# Mutating a minibinder against a bacterial IraD/Gp25-like protein

The target is a bacterial IraD/Gp25-like domain-containing protein.

Target sequence: MVAEDESIRQAILLLISTVPGERVMRPSYGCLLHRLIFSPNDDTTAGLAIHYVRQALERWEPRIDILKIDAGRNETDPGRLDVSLAYRVRATLRTDELIIPVRLTDEVPA

Starting binder sequence: DRELNFKYKNRLGVFLIDKNGELELKAYKISSDDSEKEIEKIIKKLKKKYPDYKIIVFYGDKIIVLN

The predicted pose of the binder on its target:
């Protein structure tokens, strides 16, 4: 029971942290969050983060129903964008939540 | 019109993932004259500073996966 839900949770974390092209055997697998590298931490970037995460999950994680994806600036850390995901595991009907912290760092000298 | 352009001259993008799944997106300024040497130096620094992180580097059309 807990092991299946934990396996799905880990698969979601892997998917979101994988860039398409990274896996030789599945070059389309992954999530486009890396496209935000040069983006400011604003509402448009939050909307794109939601879109990229939803797109990846809909394509690659069929064992869940997405209940809600939201994103916003962290209230105490302005460089941090928090993506929150609520989902239901189809096989068990249990729900779970993830917060995926994304730090957007300004450009630095080499 | 918010499309990320990795082909910007003088720029290298970095995607870092720590053991807990926290993501960090970084950008570096690099010289266009000796960009490959500067990229190698940045990669060495990243591996040293973040030895337990997954690190993905973007420059132009290139994607370089570290760790």
């Amino acid at each position: 029971m807990v092991a299946e839900d934990e396996s799905i949770r880990q698969a979601i974390l892997l998917l979101i942290s994988t860039v398409p092209g990274e896996r030789v055997m599945r070059p389309s697998y992954g999530c486009l969050l890396h496209r935000l590298i040069f983006s400011p931490n604003d509402d448009t970037t939050a909307g794109l983060a939601i879109h990229y995460v939803r797109q990846a999950l809909e394509r690659w994680e069929p064992r869940i129903d997405i209940l809600k994806i939201d994103a916003g600036r962290n209230e105490t850390d302005p460089g941090r964008l928090d993506v929150s995901l609520a989902y239901r595991v189809r096989a068990t009907l249990r729900t779970d939540e993830l917060i995926i912290p994304v730090r957007l760092t300004d450009e630095v000298p080499a | 019109d918010r499309e990320l352009n990795f082909k910007y001259k003088n720029r290298l993008g970095v995607f870092l993932i720590d053991k807990n799944g926290e993501l960090e997106l970084k950008a570096y300024k690099i010289s266009s004259d000796d960009s490959e040497k500067e990229i190698e130096k940045i990669i060495k620094k990243l591996k040293k500073k973040y030895p337990d992180y997954k690190i993905i580097v973007f420059y132009g059309d290139k994607i370089i996966v570290l760790n």

Every structure and every change in binding described here is predicted by computation, not measured.

## L4F+G21F+E38Q

L4F+G21F+E38Q comes out far ahead of the starting binder in the prediction and becomes the current lead. In the binder's second strand, G21 has no lasting contact, whereas F21 rests against target L13. Covering this hydrophobic side chain is a plausible source of the gain, although the mutations are not tested separately. In the first helix, F4 keeps the leucine's contact with target F38 but loses its packing against target R35. Binder position 38 only grazes target A110, before and after.

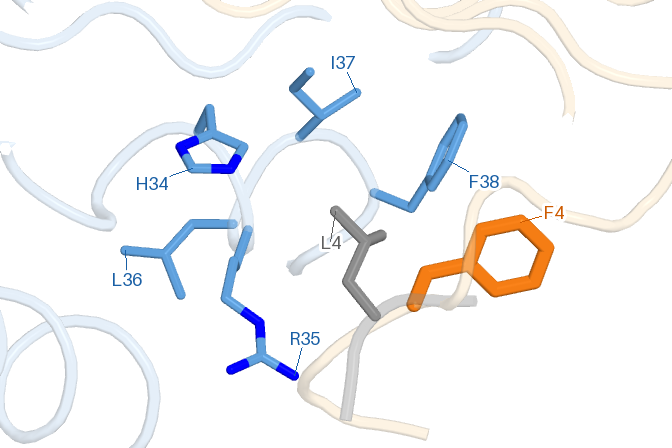
L4F beside target R35, I37 and F38, with the old side chain gray, the new one orange and target residues blue. These views use one predicted model apiece and draw its polar contacts as dashes; only those that persist from model to model count as bonds in the text.

## E3W+G13W+A27V

E3W+G13W+A27V falls far behind the current lead in the prediction and has no reliable placement on the target. In the lead, binder E3 touches target L48 and hydrogen-bonds to target Y52, G13 just reaches target I37, and A27 sits against target F38 and E107. All three replacements add bulk, so crowding is a reasonable guess.

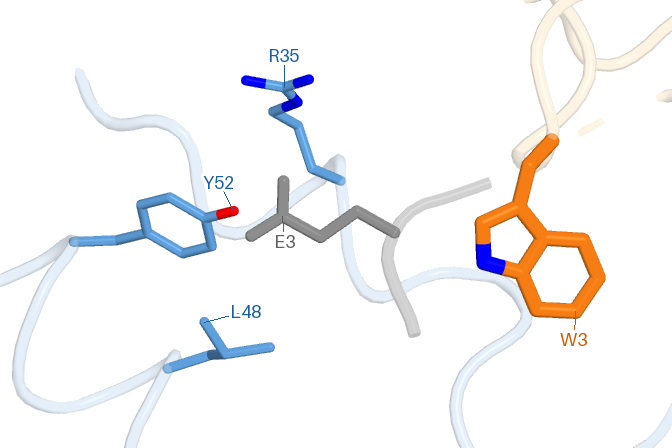
E3W, overlaid on the lead's pose, near target R35, L48 and Y52.

## F6Y+I39V+D61K

F6Y+I39V+D61K is predicted to bind more weakly than the lead. F6, in the binder's first helix, lies against target I37 and F38, and tyrosine loses both contacts, perhaps because its hydroxyl suits this hydrophobic patch poorly. Binder positions 39 and 61 have no steady contact in either form. Among other losses, binder K29 gives up its backbone hydrogen bond with target A110.

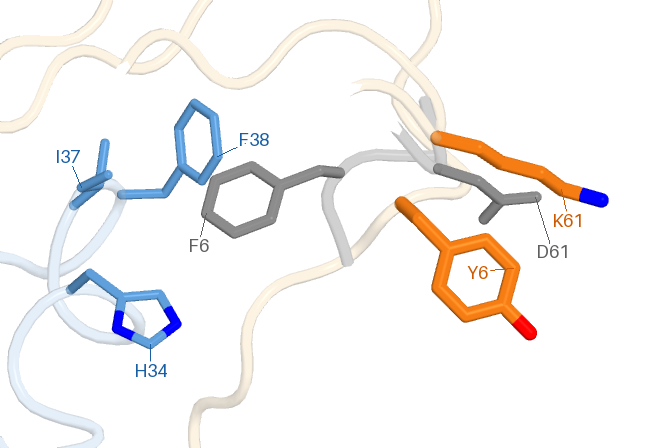
F6Y and D61K, shown with target H34, I37 and F38.

## G13M+L25D+Q38V

With G13M+L25D+Q38V, predicted binding is much weaker, and no dependable complex forms. The lead's L25 nestles among target L36, I37, V102 and L104 while its backbone pairs with target R103 and T105. Aspartate would bury a charge in these oily surroundings, which is usually costly. G13M also adds bulk near target I37, while Q38V alters a residue that scarcely meets the target.

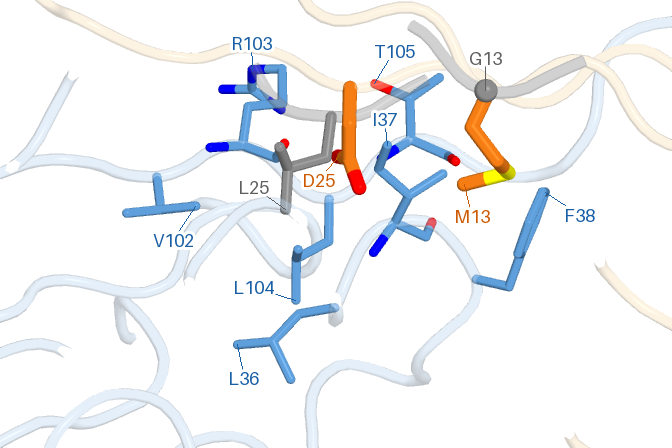
L25D and G13M, overlaid on the lead's pose, with target L36, I37, V102 and L104.

## F4Y+I17K+A27L

The prediction puts F4Y+I17K+A27L far behind, without a trustworthy binding position. In the lead, F4 touches target F38, and I17 in the first strand touches target S17; both become more polar. Binder A27 hydrogen-bonds through its backbone to target V108, and a leucine might push the two chains apart there. Any of the three could contribute.

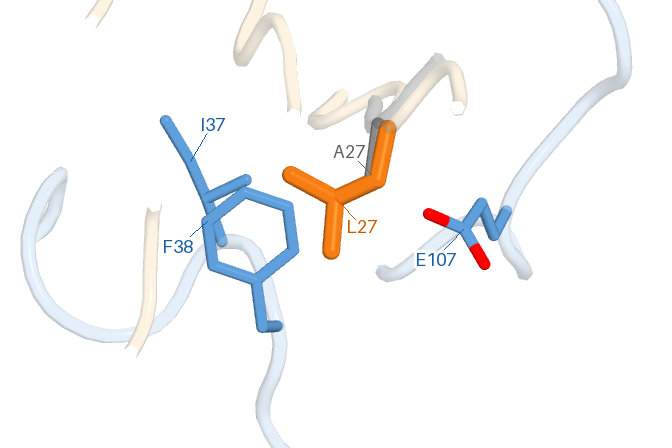
A27L, overlaid on the lead's pose, near target I37, F38 and E107.

## V14W+F15L+F58D

V14W+F15L+F58D is predicted to bind far more weakly, and its placement is uncertain. The lead's F15 and F58, on the first and third strands, together cover target V19 and H34, with F58 also reaching target I37. Replacing one ring with leucine and the other with a charge probably dismantles this nonpolar cover. Binder V14 only brushes target I37, so tryptophan there may instead strain the binder's fold.

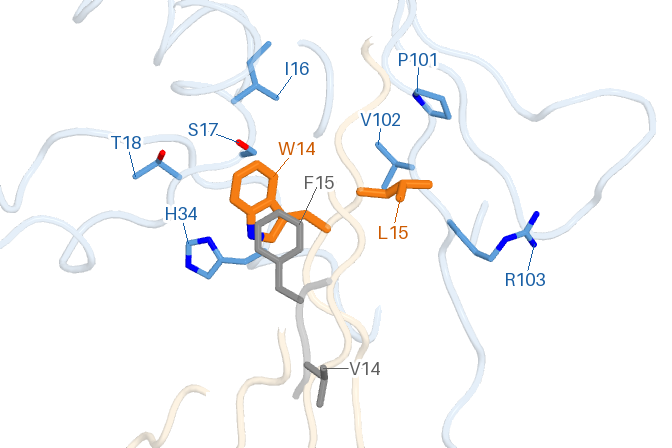
F15L and V14W, overlaid on the lead's pose, with target S17, H34 and V102.

## V14A+E24K+L25I

V14A+E24K+L25I lands far behind in the prediction, with no convincing bound structure. Binder E24 lies along target R103 and hydrogen-bonds to target T105, so lysine would bring like charges together. L25I stays hydrophobic but branches closer to the backbone, which may fit less well among target L36, I37, V102 and L104. Neither effect can be separated from that of V14A.

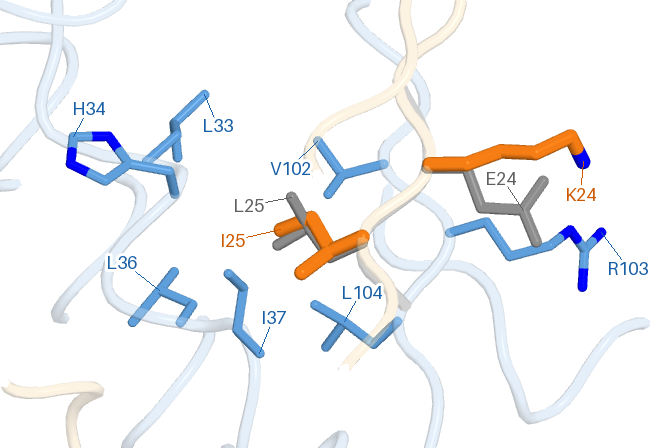
L25I and E24K with target L36, I37, V102, R103 and L104.

## R2G+F21L+A27L

Much weaker binding is predicted for R2G+F21L+A27L, which cannot be placed with confidence. Glycine removes the binder side chain that forms a salt bridge with target D42, and F21L removes the ring resting on target L13. Binder A27 is enlarged again. Its recurrence in poorly placed mutants suggests little room beside target F38, though other mutations always accompany it.

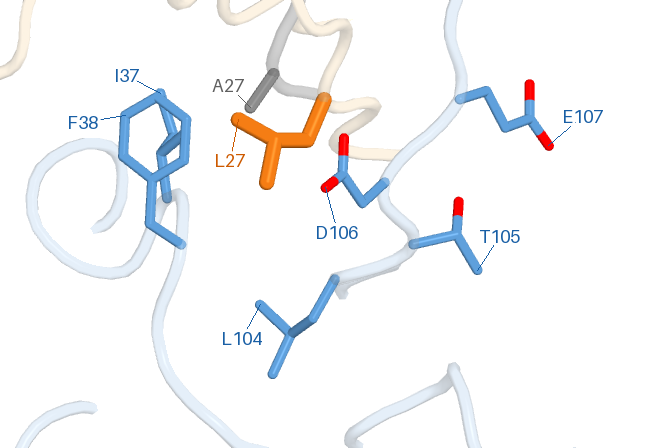
A27L beside target I37, F38, L104 and E107.

## F21K+L25Y+K29I

F21K+L25Y+K29I trails the lead by a wide margin in the prediction and lacks a reliable pose. All three mutations lie on the binder's second strand. Lysine brings a charge toward target L13, and tyrosine may be too large for the site around target L36 and L104. Isoleucine removes the positive charge beside target E107.

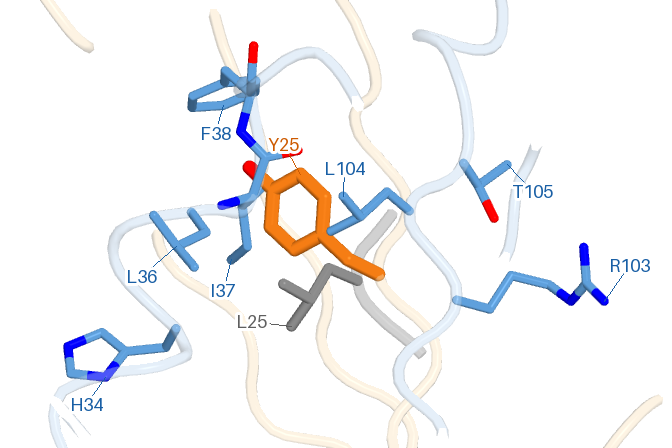
L25Y, overlaid on the lead's pose, among target L36, I37, F38 and L104.

## K29R+S35A

K29R+S35A is predicted to bind more tightly, and both mutations join the current lead. Like lysine, binder R29 lies against target E107 and makes backbone hydrogen bonds with target V108 and A110. It also adds a salt bridge to that glutamate, whose carboxylate is a natural partner for arginine's broad guanidinium group. This is the likelier explanation, since binder position 35, in the second helix, has no steady target contact before or after.

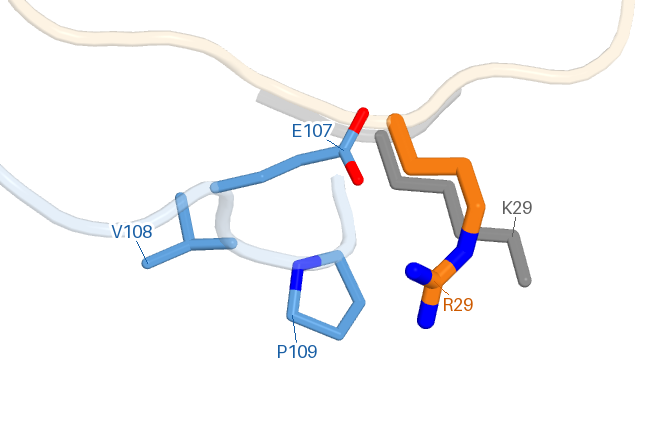
K29R alongside target E107, V108 and P109.

## Y8W+E22V

Y8W+E22V comes out far behind the new lead in the prediction. Binder W8, in a loop, gains a contact with target F38, and V22 touches target P101 just as the glutamate does. Elsewhere, binder R2 loses its contacts with target S39, P40 and D42. The contacts at the mutated positions do not explain so large a drop.

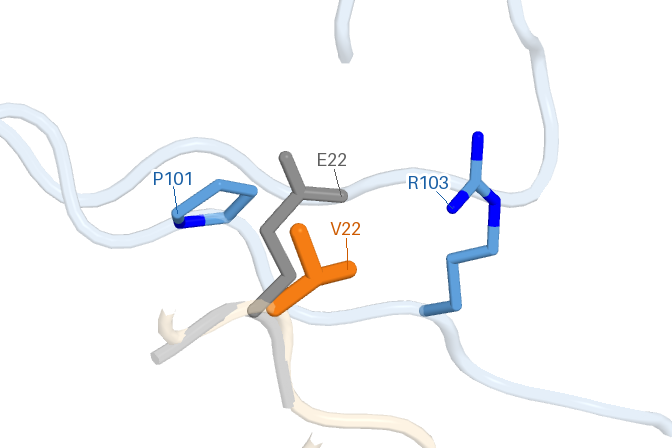
E22V next to target P101 and R103.

## R2N+Y8E+E24W

For R2N+Y8E+E24W, the prediction is weaker binding. The lead's R2 reaches from the first helix to target S39, P40, D42, T44, T45 and L48, and the shorter, neutral asparagine holds none of them. Binder W24 still touches target R103 but loses the hydrogen bond to target T105, while E8 finds no lasting partner. These losses may outweigh a new salt bridge between binder E22 and target R103.

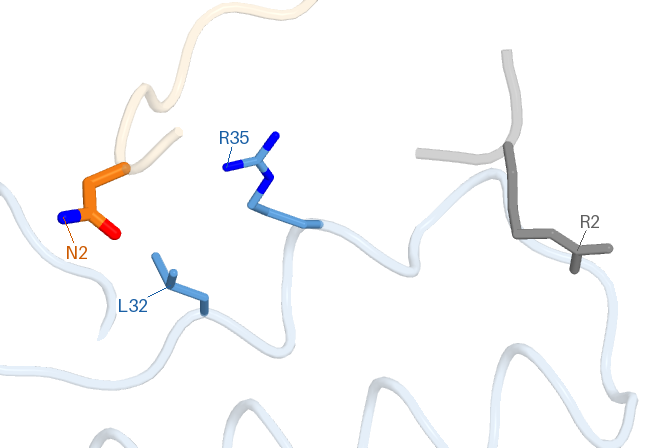
R2N, with the old binder overlaid on the new pose, near target L32 and R35.

## F15Y+I17V+I30L

F15Y+I17V+I30L comes out ahead in the prediction and is carried forward as the current lead. Binder Y15 keeps the ring's contacts with target S17 and V19, reaches target H34, and hydrogen-bonds to the backbone of target S17. Binder V17 still touches that serine, while loop residue L30 nearly lets go of target A110.

Other contacts shift too: binder L23 now meets target L33, Q38 meets target A110, and I56 meets target E22. The gain may be spread across these changes. Binder R2 loses its salt bridge with target D42, so that bridge appears dispensable.

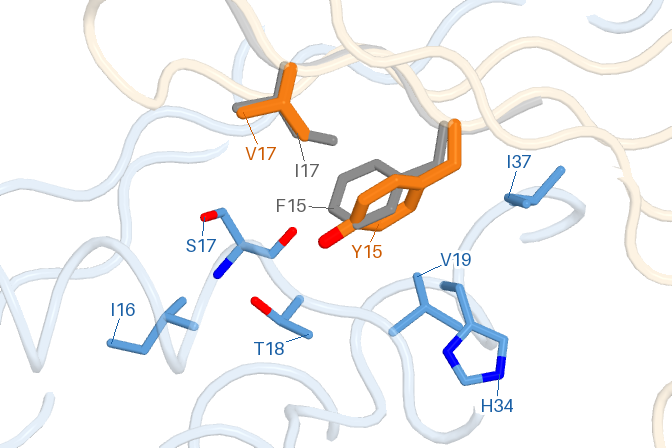
F15Y and I17V with target S17, V19 and H34.

## Y15M+D34K+K45E

Y15M+D34K+K45E is about level with the lead in the prediction and is not kept. Methionine loses the tyrosine's hydrogen bond but still covers target S17, V19 and H34. The two charge reversals fall at binder positions without steady target contacts. This suggests that nonpolar packing at binder position 15 matters more than the hydroxyl does.

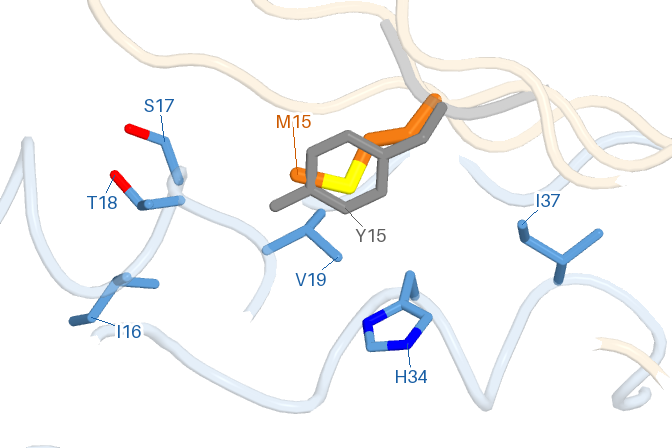
Y15M against target S17, V19 and H34.

## K7P+N10A+I63M

K7P+N10A+I63M is predicted to bind much more weakly, with no credible placement. None of the three original residues has a lasting target contact, so lost contacts do not explain the result. Proline lacks the backbone NH that a helix uses for hydrogen bonding, and it may distort the binder's first helix.

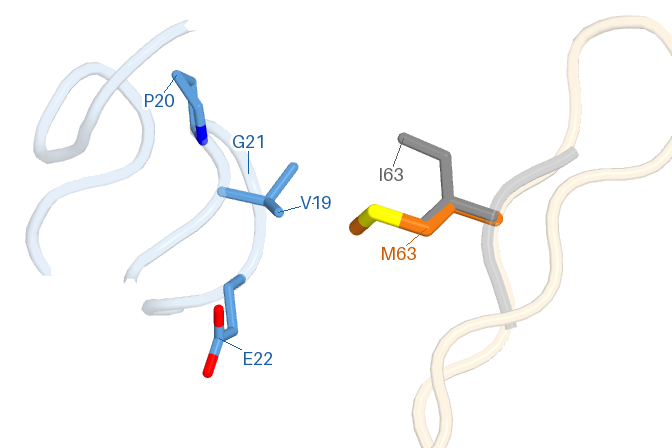
I63M, overlaid on the lead's pose, near target V19, P20, G21 and E22.

## Y8M+Q38Y+K54Q

In the prediction, Y8M+Q38Y+K54Q drops far behind, and its bound position is unresolved. The lead's K54, on the third strand, forms a salt bridge with target E22 and a hydrogen bond to the backbone of target S17. Neutral glutamine cannot keep the salt bridge. The other mutations may matter too, because in this lead Y8 touches target F38 and Q38 touches target A110.

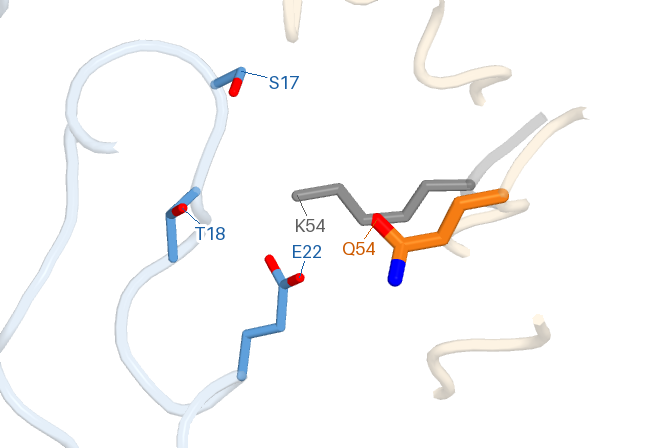
K54Q, overlaid on the lead's pose, with target S17, T18 and E22.

## R11Y+E24L+R29M

R11Y+E24L+R29M is predicted to bind far more weakly than the lead. Binder R11 and R29 both form salt bridges with target E107, and both bridges vanish, along with the backbone bonds from position 29 to target V108 and A110. Packing survives: binder Y11, L24 and M29 touch target F38, R103 and P109, respectively. Binder K26 picks up a salt bridge with target E107, but this apparently does not compensate.

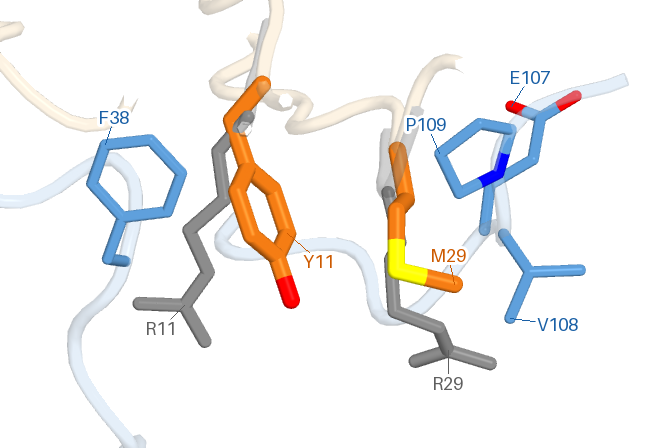
R29M and R11Y with target F38, E107, V108 and P109.

## The resulting design

The best design in the prediction is the lead that emerges from F15Y+I17V+I30L. Relative to the starting binder, it carries L4F+F15Y+I17V+G21F+K29R+I30L+S35A+E38Q and is predicted to bind far more tightly, with a confidently modelled interface.

Final binder sequence: DREFNFKYKNRLGVYLVDKNFELELKAYRLSSDDAEKQIEKIIKKLKKKYPDYKIIVFYGDKIIVLN

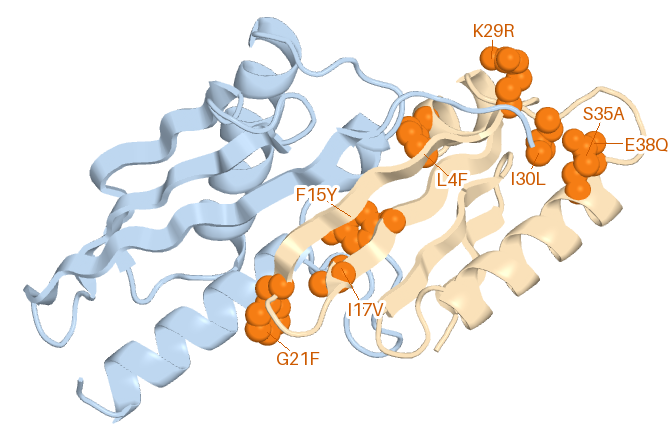
The whole final complex, with the target pale blue, the binder pale orange and side chains that differ from the start as orange spheres.

## What this target wants from a binder

The predictions favor a binder whose second strand pairs its backbone with target P101, R103, T105, V108 and A110. Side-chain preferences are inferences, since every mutant combines mutations. Along that strand, they point to an aromatic residue at position 21 over target L13, leucines at 23 and 25 against the hydrophobic surface around target V102, and a small alanine at 27.

Around the strand, the predictions favor nonpolar cover, with binder F4 on target F38, and binder F58 plus an aromatic residue or methionine at 15 on target V19 and H34. They also favor positive partners for the target's glutamates: arginines at binder positions 11 and 29 for target E107, and lysine at 54 for target E22.

The changes to avoid are those that accompany weaker predicted binding: bulk at binder positions 13 and 27, replacement of L25 even by isoleucine, charges at 21, 25 or 58, loss of the positive side chains at 11, 29 or 54, and proline in the first helix.